Side-chain chemistry at a nanobody interface with a bacterial DUF4177 protein

A binder that covers charged and nonpolar groups together has to bury hydrocarbon while compensating the charges for the water they lose. The site considered here, on a bacterial DUF4177 domain-containing protein, poses this problem: helices of mixed polarity lie beside strands that carry lysines. All structures described are predictions, and every change in binding is computed from them rather than measured.

The target sequence is: MKQYKYKIVDTRDVETAGLFKGRKREDVESYLNTLGSAGWELVNVDFRELEGGLEFAGVMKKEI

The starting nanobody is: EVQLVESGGGVVQPGGSLRLSCAASGFTFSAYVMYWYRQAAGIERELIASITRLNTANYVDSVKGRFTISRDNSENTMYLQMNSLRAEDTGLYYCAATDLDNWPPYSENDFDYWGQGTLVTVSS

Predicted structure:
Amino acid sequence: MKQYKYKIVDTRDVETAGLFKGRKREDVESYLNTLGSAGWELVNVDFRELEGGLEFAGVMKKEI
Amino acid sequence: EVQLVESGGGVVQPGGSLRLSCAASGFTFSAYVMYWYRQAAGIERELIASITRLNTANYVDSVKGRFTISRDNSENTMYLQMNSLRAEDTGLYYCAATDLDNWPPYSENDFDYWGQGTLVTVSS
Repeated sequence: MKQYKYKIVDTRDVETAGLFKGRKREDVESYLNTLGSAGWELVNVDFRELEGGLEFAGVMKKEI
Repeated sequence: EVQLVESGGGVVQPGGSLRLSCAASGFTFSAYVMYWYRQAAGIERELIASITRLNTANYVDSVKGRFTISRDNSENTMYLQMNSLRAEDTGLYYCAATDLDNWPPYSENDFDYWGQGTLVTVSS
């Protein structure tokens, strides 16, 4: 039987993680790939292209 | 016991170079995002560089092109190569670590581990 923990992720997290290029696709990919390397799986995400670049919000899960 | 131990600090003339090391023990180094901070006298610590477990490096503007962060997961060690040093680079240099459950950290209180610091003095 599997148990999970959840993490809310969004554009501000990418910026806070030190990706100072802001809201480009490769920045978001780098952030998500980094979390993925530690077992975080993307459950759902909403992406928007707005003035100032890419924005997103999502939920990830990790088996515990 | 978890330890982060910085080394490689010293006195250097402007334009010189130093290489700092942060030796880690007591935790799974390869699972952590690693950071360099510095603190000049009378000022709060400031982030200068970070490196993810996938070797993605980020720098504040004031050190871009002069400093290079790197890591060797087989030696549990992070490095900071500092070139073209300036007087304003003088300060105590700290390494810090956070795991990916708590990434990104929003304040100094969000880091799992801190080192004790190594002193860098740039003077003529």

Residues are numbered sequentially along each chain, not by an antibody scheme. At the start, the binder's CDR2 rests mainly on the target's helical N33, T34 and S37. In CDR3, L100, W103, P104 and Y106 spread over the target's helices, while D101 reaches its lysines. Each design is compared with its parent, the best design up to that point.

In the event of P105Y, in CDR3, predicted affinity falls sharply. The proline only grazes the target's T16, yet with tyrosine the binder has no reliable placement. So slight a contact does not explain the loss; proline may instead serve by restraining the loop's backbone.

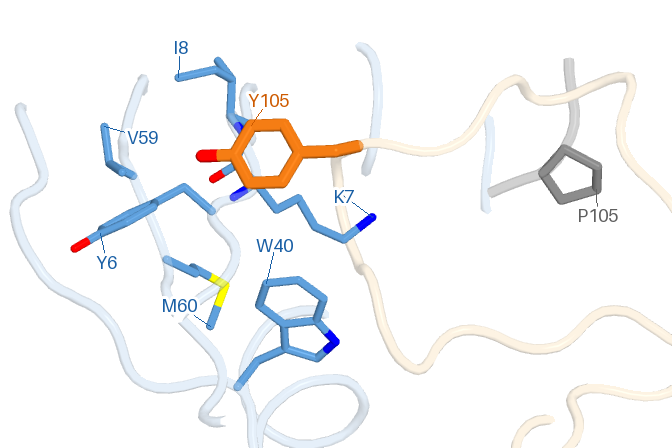
P105Y laid onto the parent's pose, with the old side chain gray, the new one orange and target residues, including K7, I8 and W40, blue. Only one of the repeated predictions is pictured each time, with dashes for its possible hydrogen bonds; the discussion ignores those that don't recur across predictions.

Consider R53S, in CDR2: relative to the parent, computed affinity is greatly raised. Arginine lies against the target's S37, whereas serine only brushes T34 and S37. Some packing is lost elsewhere, but the binder's D101 gains a hydrogen bond and packing with the target's W40. Removing a long, cationic side chain may let the binder settle differently. This design becomes the parent.

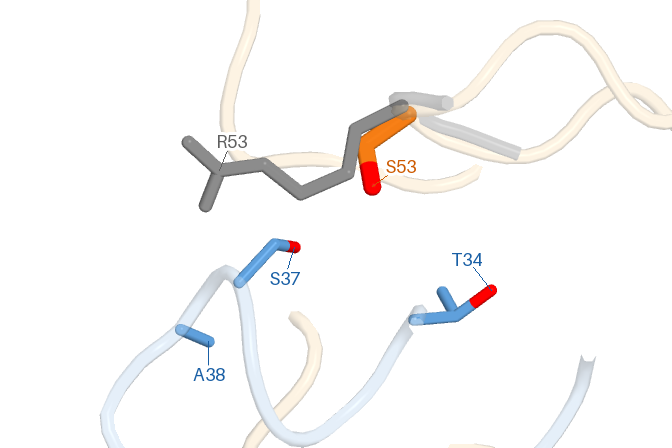
R53S beside target residues T34, S37 and A38.

For Y106G, in CDR3, modelled binding goes down. Tyrosine packs against the target's R12 and T16 and hydrogen-bonds to D13 and T16, while glycine keeps no lasting contact. A ring tipped with a hydroxyl seems to suit this polar stretch of helix, and new CDR2 contacts do not make up for its loss.

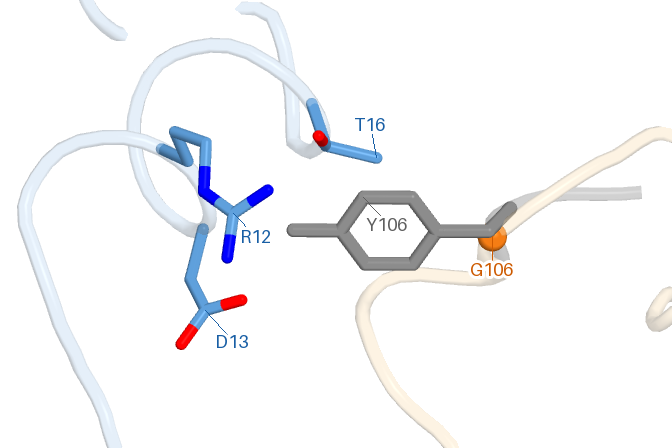
Y106G with the target's R12, D13 and T16.

As long as P104E is included, the binder is expected to fall far short of the parent. This CDR3 proline nestles among the target's D13, T16, A17 and Y31, and the glutamate variant yields no trustworthy complex. A carboxylate near D13 could be repelled, and the loop also loses a rigid residue.

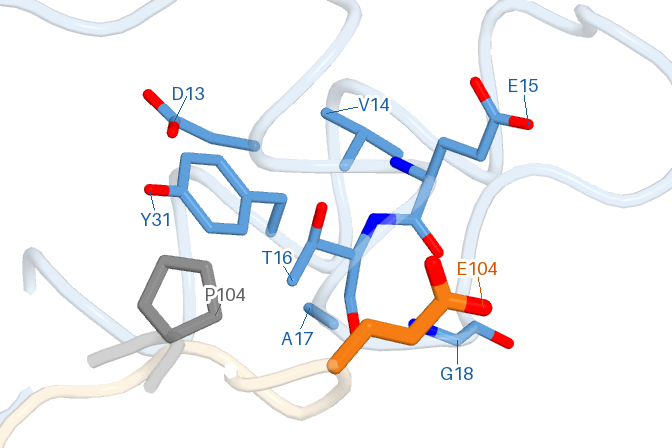
P104E overlaid on the parent's pose, near target residues D13, T16, A17 and Y31.

With P104L applied, predicted binding is also much reduced. Leucine adds no charge, yet the binder again cannot be placed with confidence. Taken together, the two mutations suggest that proline's compact ring and backbone constraint matter more than nonpolar character alone.

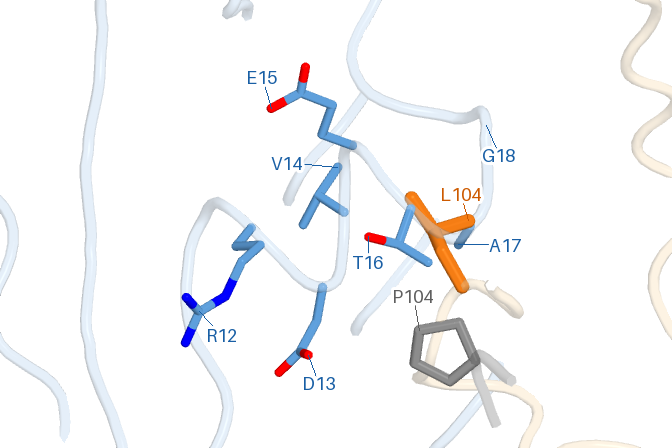
P104L overlaid on the parent's pose, near target residues D13, T16 and A17.

In the event of D101Y, in CDR3, affinity is expected to drop steeply. Aspartate forms salt bridges with the target's K5 and K62 and a hydrogen bond with W40. Tyrosine leans on K5 and W40 and keeps the hydrogen bond from its own backbone to K7, but loses those polar side-chain interactions. Packing appears to be a poor substitute for charge pairing here.

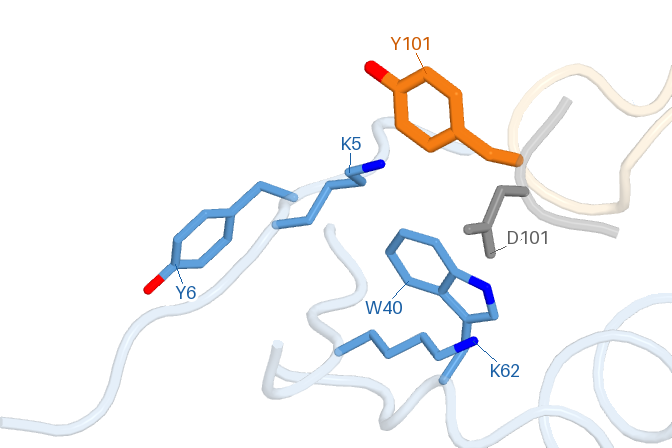
D101Y among the target's K5, W40 and K62.

Consider next N58R, in CDR2, which leaves computed affinity about where it is. Asparagine touches the target's G18 and hydrogen-bonds to K21; arginine covers G18 and L19 and forms a salt bridge with D27. The new pair may only repay the lost hydrogen bond and the cost of ordering a flexible side chain. The parent keeps N58.

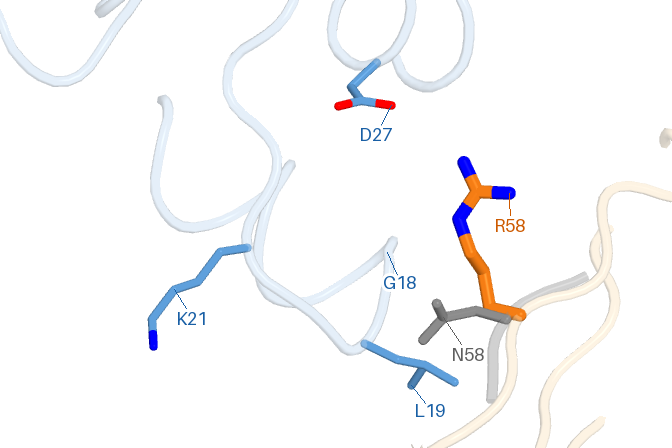
N58R with target residues G18, L19, K21 and D27.

For L100N, in CDR3, modelled binding goes down a long way. Leucine rests on the target's T34 and A38, and no dependable arrangement emerges with asparagine. The two side chains are of broadly similar size, so the likely difficulty is a polar amide facing a patch of methyl groups.

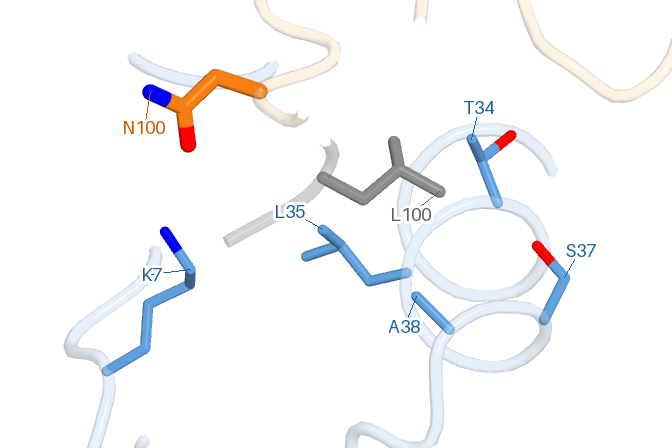
L100N laid onto the parent's pose, beside the target's T34, L35 and A38.

As long as it carries W103M, the binder is predicted to underperform the parent badly. This CDR3 tryptophan spans the target's A17, L19, Y31, T34 and L35, and its backbone hydrogen-bonds to K7. With methionine, the binding geometry is uncertain. A thin, flexible chain probably cannot cover the surface that a flat indole does.

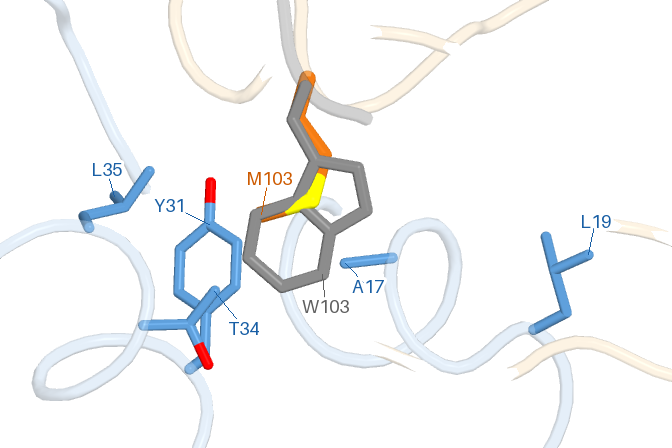
W103M with target residues A17, L19, Y31, T34 and L35.

With D101I applied, computed binding is reduced. Isoleucine touches the target's K5 and retains the backbone hydrogen bond to K7, but gives up the salt bridges and the contacts with W40. Added packing by the binder's L47, L54 and L100 apparently cannot offset the missing carboxylate.

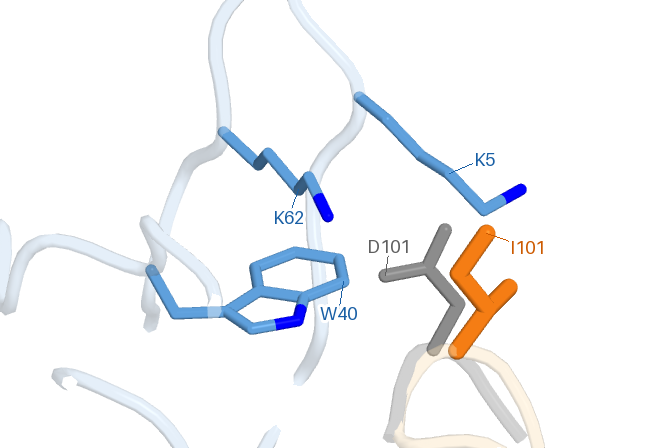
D101I beside the target's K5, W40 and K62.

In the event of D101F, predicted affinity decreases greatly. Phenylalanine offers neither a negative charge for the target's lysines nor an oxygen to hydrogen-bond with W40. That is a plausible cause, although the complex is too uncertain for any new contacts to be assigned.

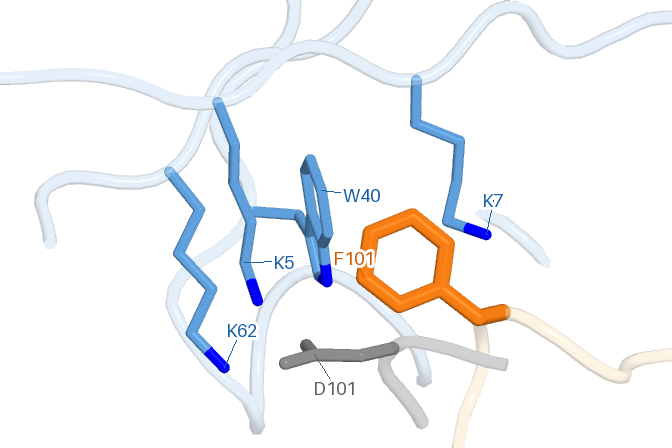
D101F overlaid on the parent's pose, with target residues K5, K7, W40 and K62.

Consider L100V: relative to the parent, modelled affinity is raised. Valine keeps leucine's contacts with the target's T34 and A38 and adds L35. In CDR2, L54, T56 and N58 gain contacts with the target's S37, S30 and L19 respectively, while the binder's W103 loses its links to K7 and L19. A shorter side chain that is still nonpolar may let the binder sit more snugly on the helix. The parent is now R53S+L100V.

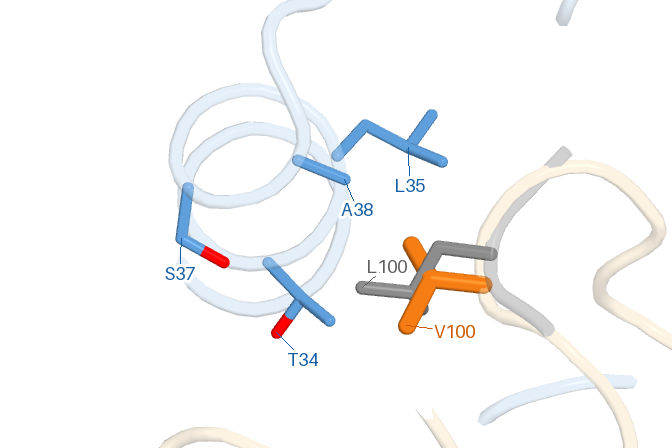
L100V against the target's T34, L35, S37 and A38.

For D101Y on this new parent, predicted binding again goes down heavily. Aspartate still pairs with the target's K5 and K62, and this time the tyrosine variant has no credible docked position. The preference for the carboxylate seems to persist beside valine.

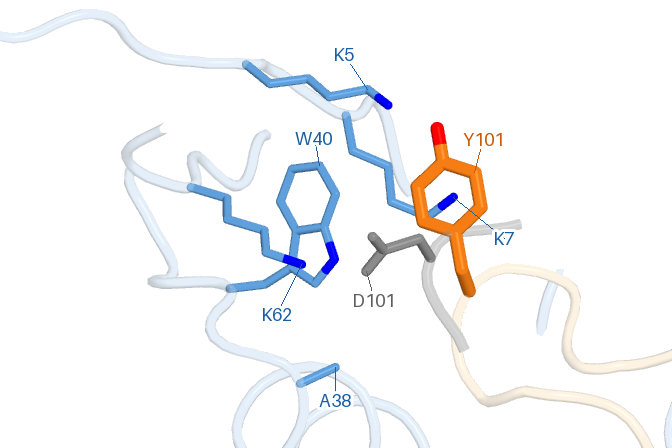
D101Y with target residues K5, K7, A38, W40 and K62.

As long as S53L is included, the binder is expected to outbind the parent. Leucine, like serine, only skims the target's T34 and S37, and the binder's V100 loses its packing with T34 and L35, so the contacts do not explain the gain. The result does suggest that arginine's drawback is its charge or reach, since a small residue is not required. Leucine is carried forward alongside V100.

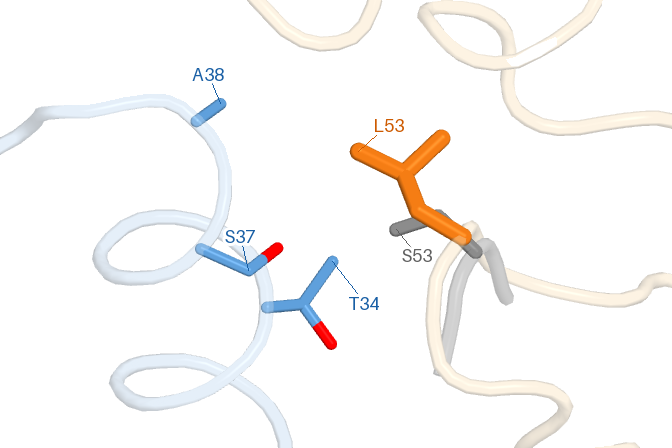
S53L near the target's T34, S37 and A38.

With L54N applied in CDR2, computed binding is roughly maintained. Leucine lies across the target's N33, T34 and S37, whereas asparagine makes a hydrogen bond to S37. This polar part of the helix appears to accept either kind of contact, and the parent is unchanged.

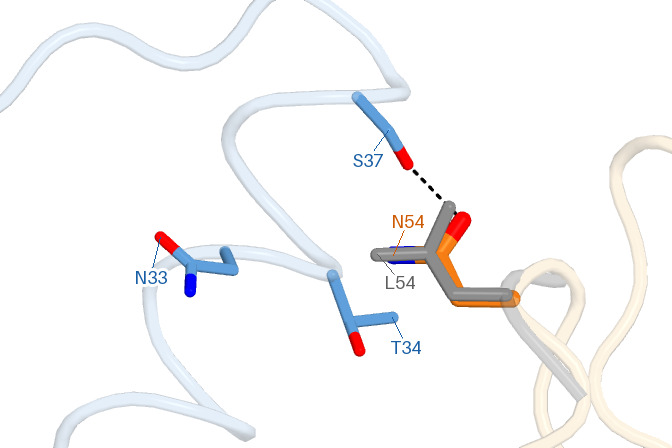
L54N beside target residues N33, T34 and S37.

In the event of D101L, affinity is predicted to fall a great deal. Leucine preserves the backbone hydrogen bond to the target's K7 and still touches W40, but the salt bridges and the hydrogen bond to W40 disappear. Because leucine branches much as aspartate does, this points to the carboxylate's chemistry rather than its shape.

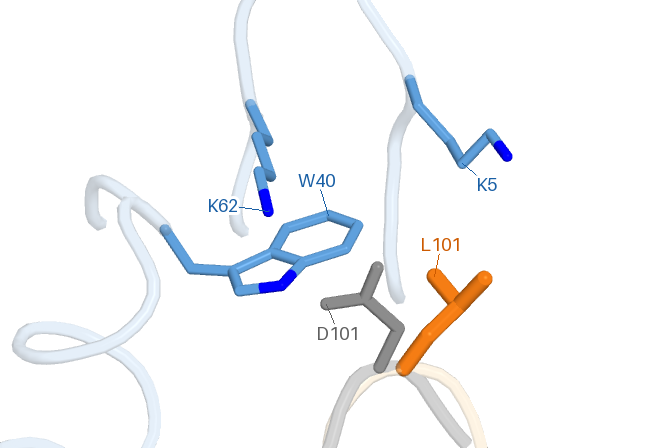
D101L among the target's K5, W40 and K62.

Consider W103T, which lowers modelled affinity severely. In this parent, tryptophan covers the target's A17, Y31, T34 and L35; threonine makes only glancing contact with K7 and D13. As with methionine, the probable cause is the loss of a broad surface that shields this largely nonpolar patch from water.

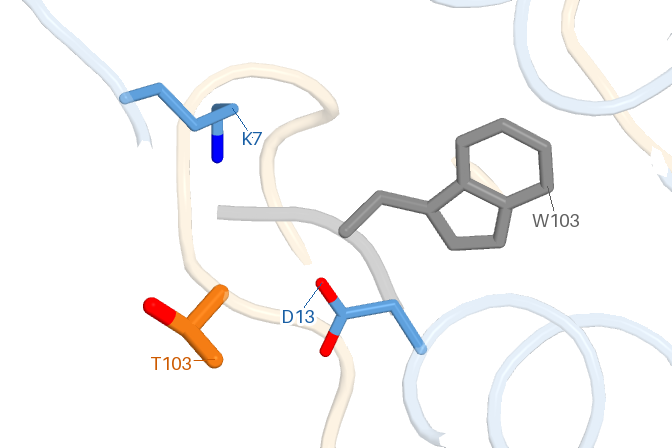
W103T with the parent laid onto the new pose, near target residues K7 and D13.

For L54G, predicted binding stays about the same. Glycine gives up leucine's packing against the target's N33, T34 and S37 and forms nothing steady in its place. Together with L54N, this implies that a side chain can touch the target while contributing little net affinity. The parent keeps L54.

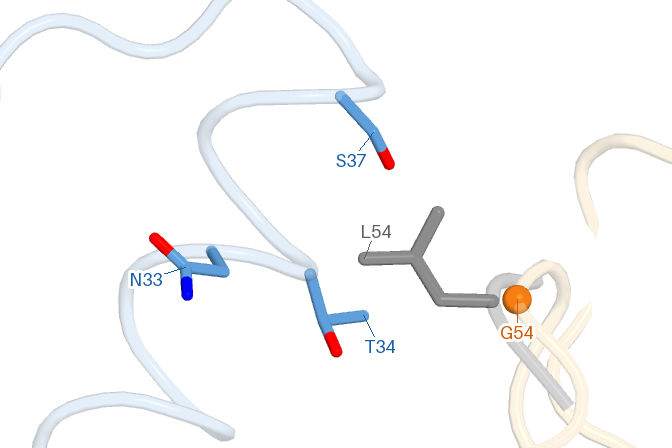
L54G with the target's N33, T34 and S37.

The best design overall differs from the start by R53L+L100V. It is predicted to bind far better than the starting nanobody, and its interface is modelled with confidence.

Its sequence is: EVQLVESGGGVVQPGGSLRLSCAASGFTFSAYVMYWYRQAAGIERELIASITLLNTANYVDSVKGRFTISRDNSENTMYLQMNSLRAEDTGLYYCAATDVDNWPPYSENDFDYWGQGTLVTVSS

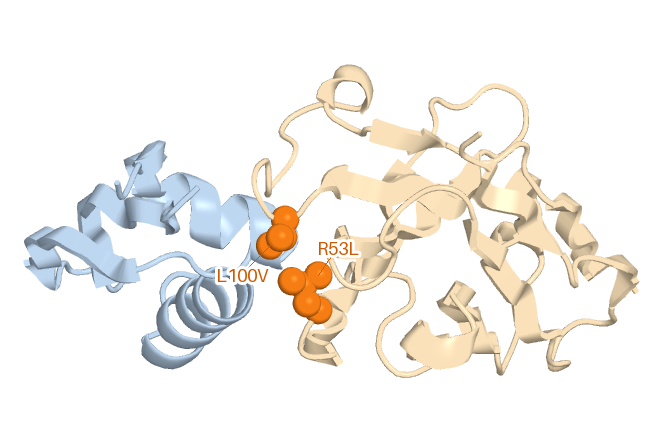
The whole final complex, with the target pale blue, the binder pale orange and the side chains of R53L+L100V as orange spheres.

Against this target, the predictions favor an interface carried by CDR3. They call for aspartate at binder position 101 to engage the target's K5, K62 and W40, tryptophan at 103 to cover the patch around Y31 and L35, and tyrosine at 106 to meet R12, D13 and T16. Prolines are preferred at 104 and 105, probably in part to hold the loop's shape, and a compact nonpolar residue at 100, where valine outranks leucine. In CDR2, position 53 does best with leucine, then serine, while 54 and 58 tolerate the replacements tried. The choices predicted to weaken binding are arginine at 53, a polar amide at 100, aliphatic or aromatic residues at 101, smaller side chains at 103 or 106, and the loss of either proline.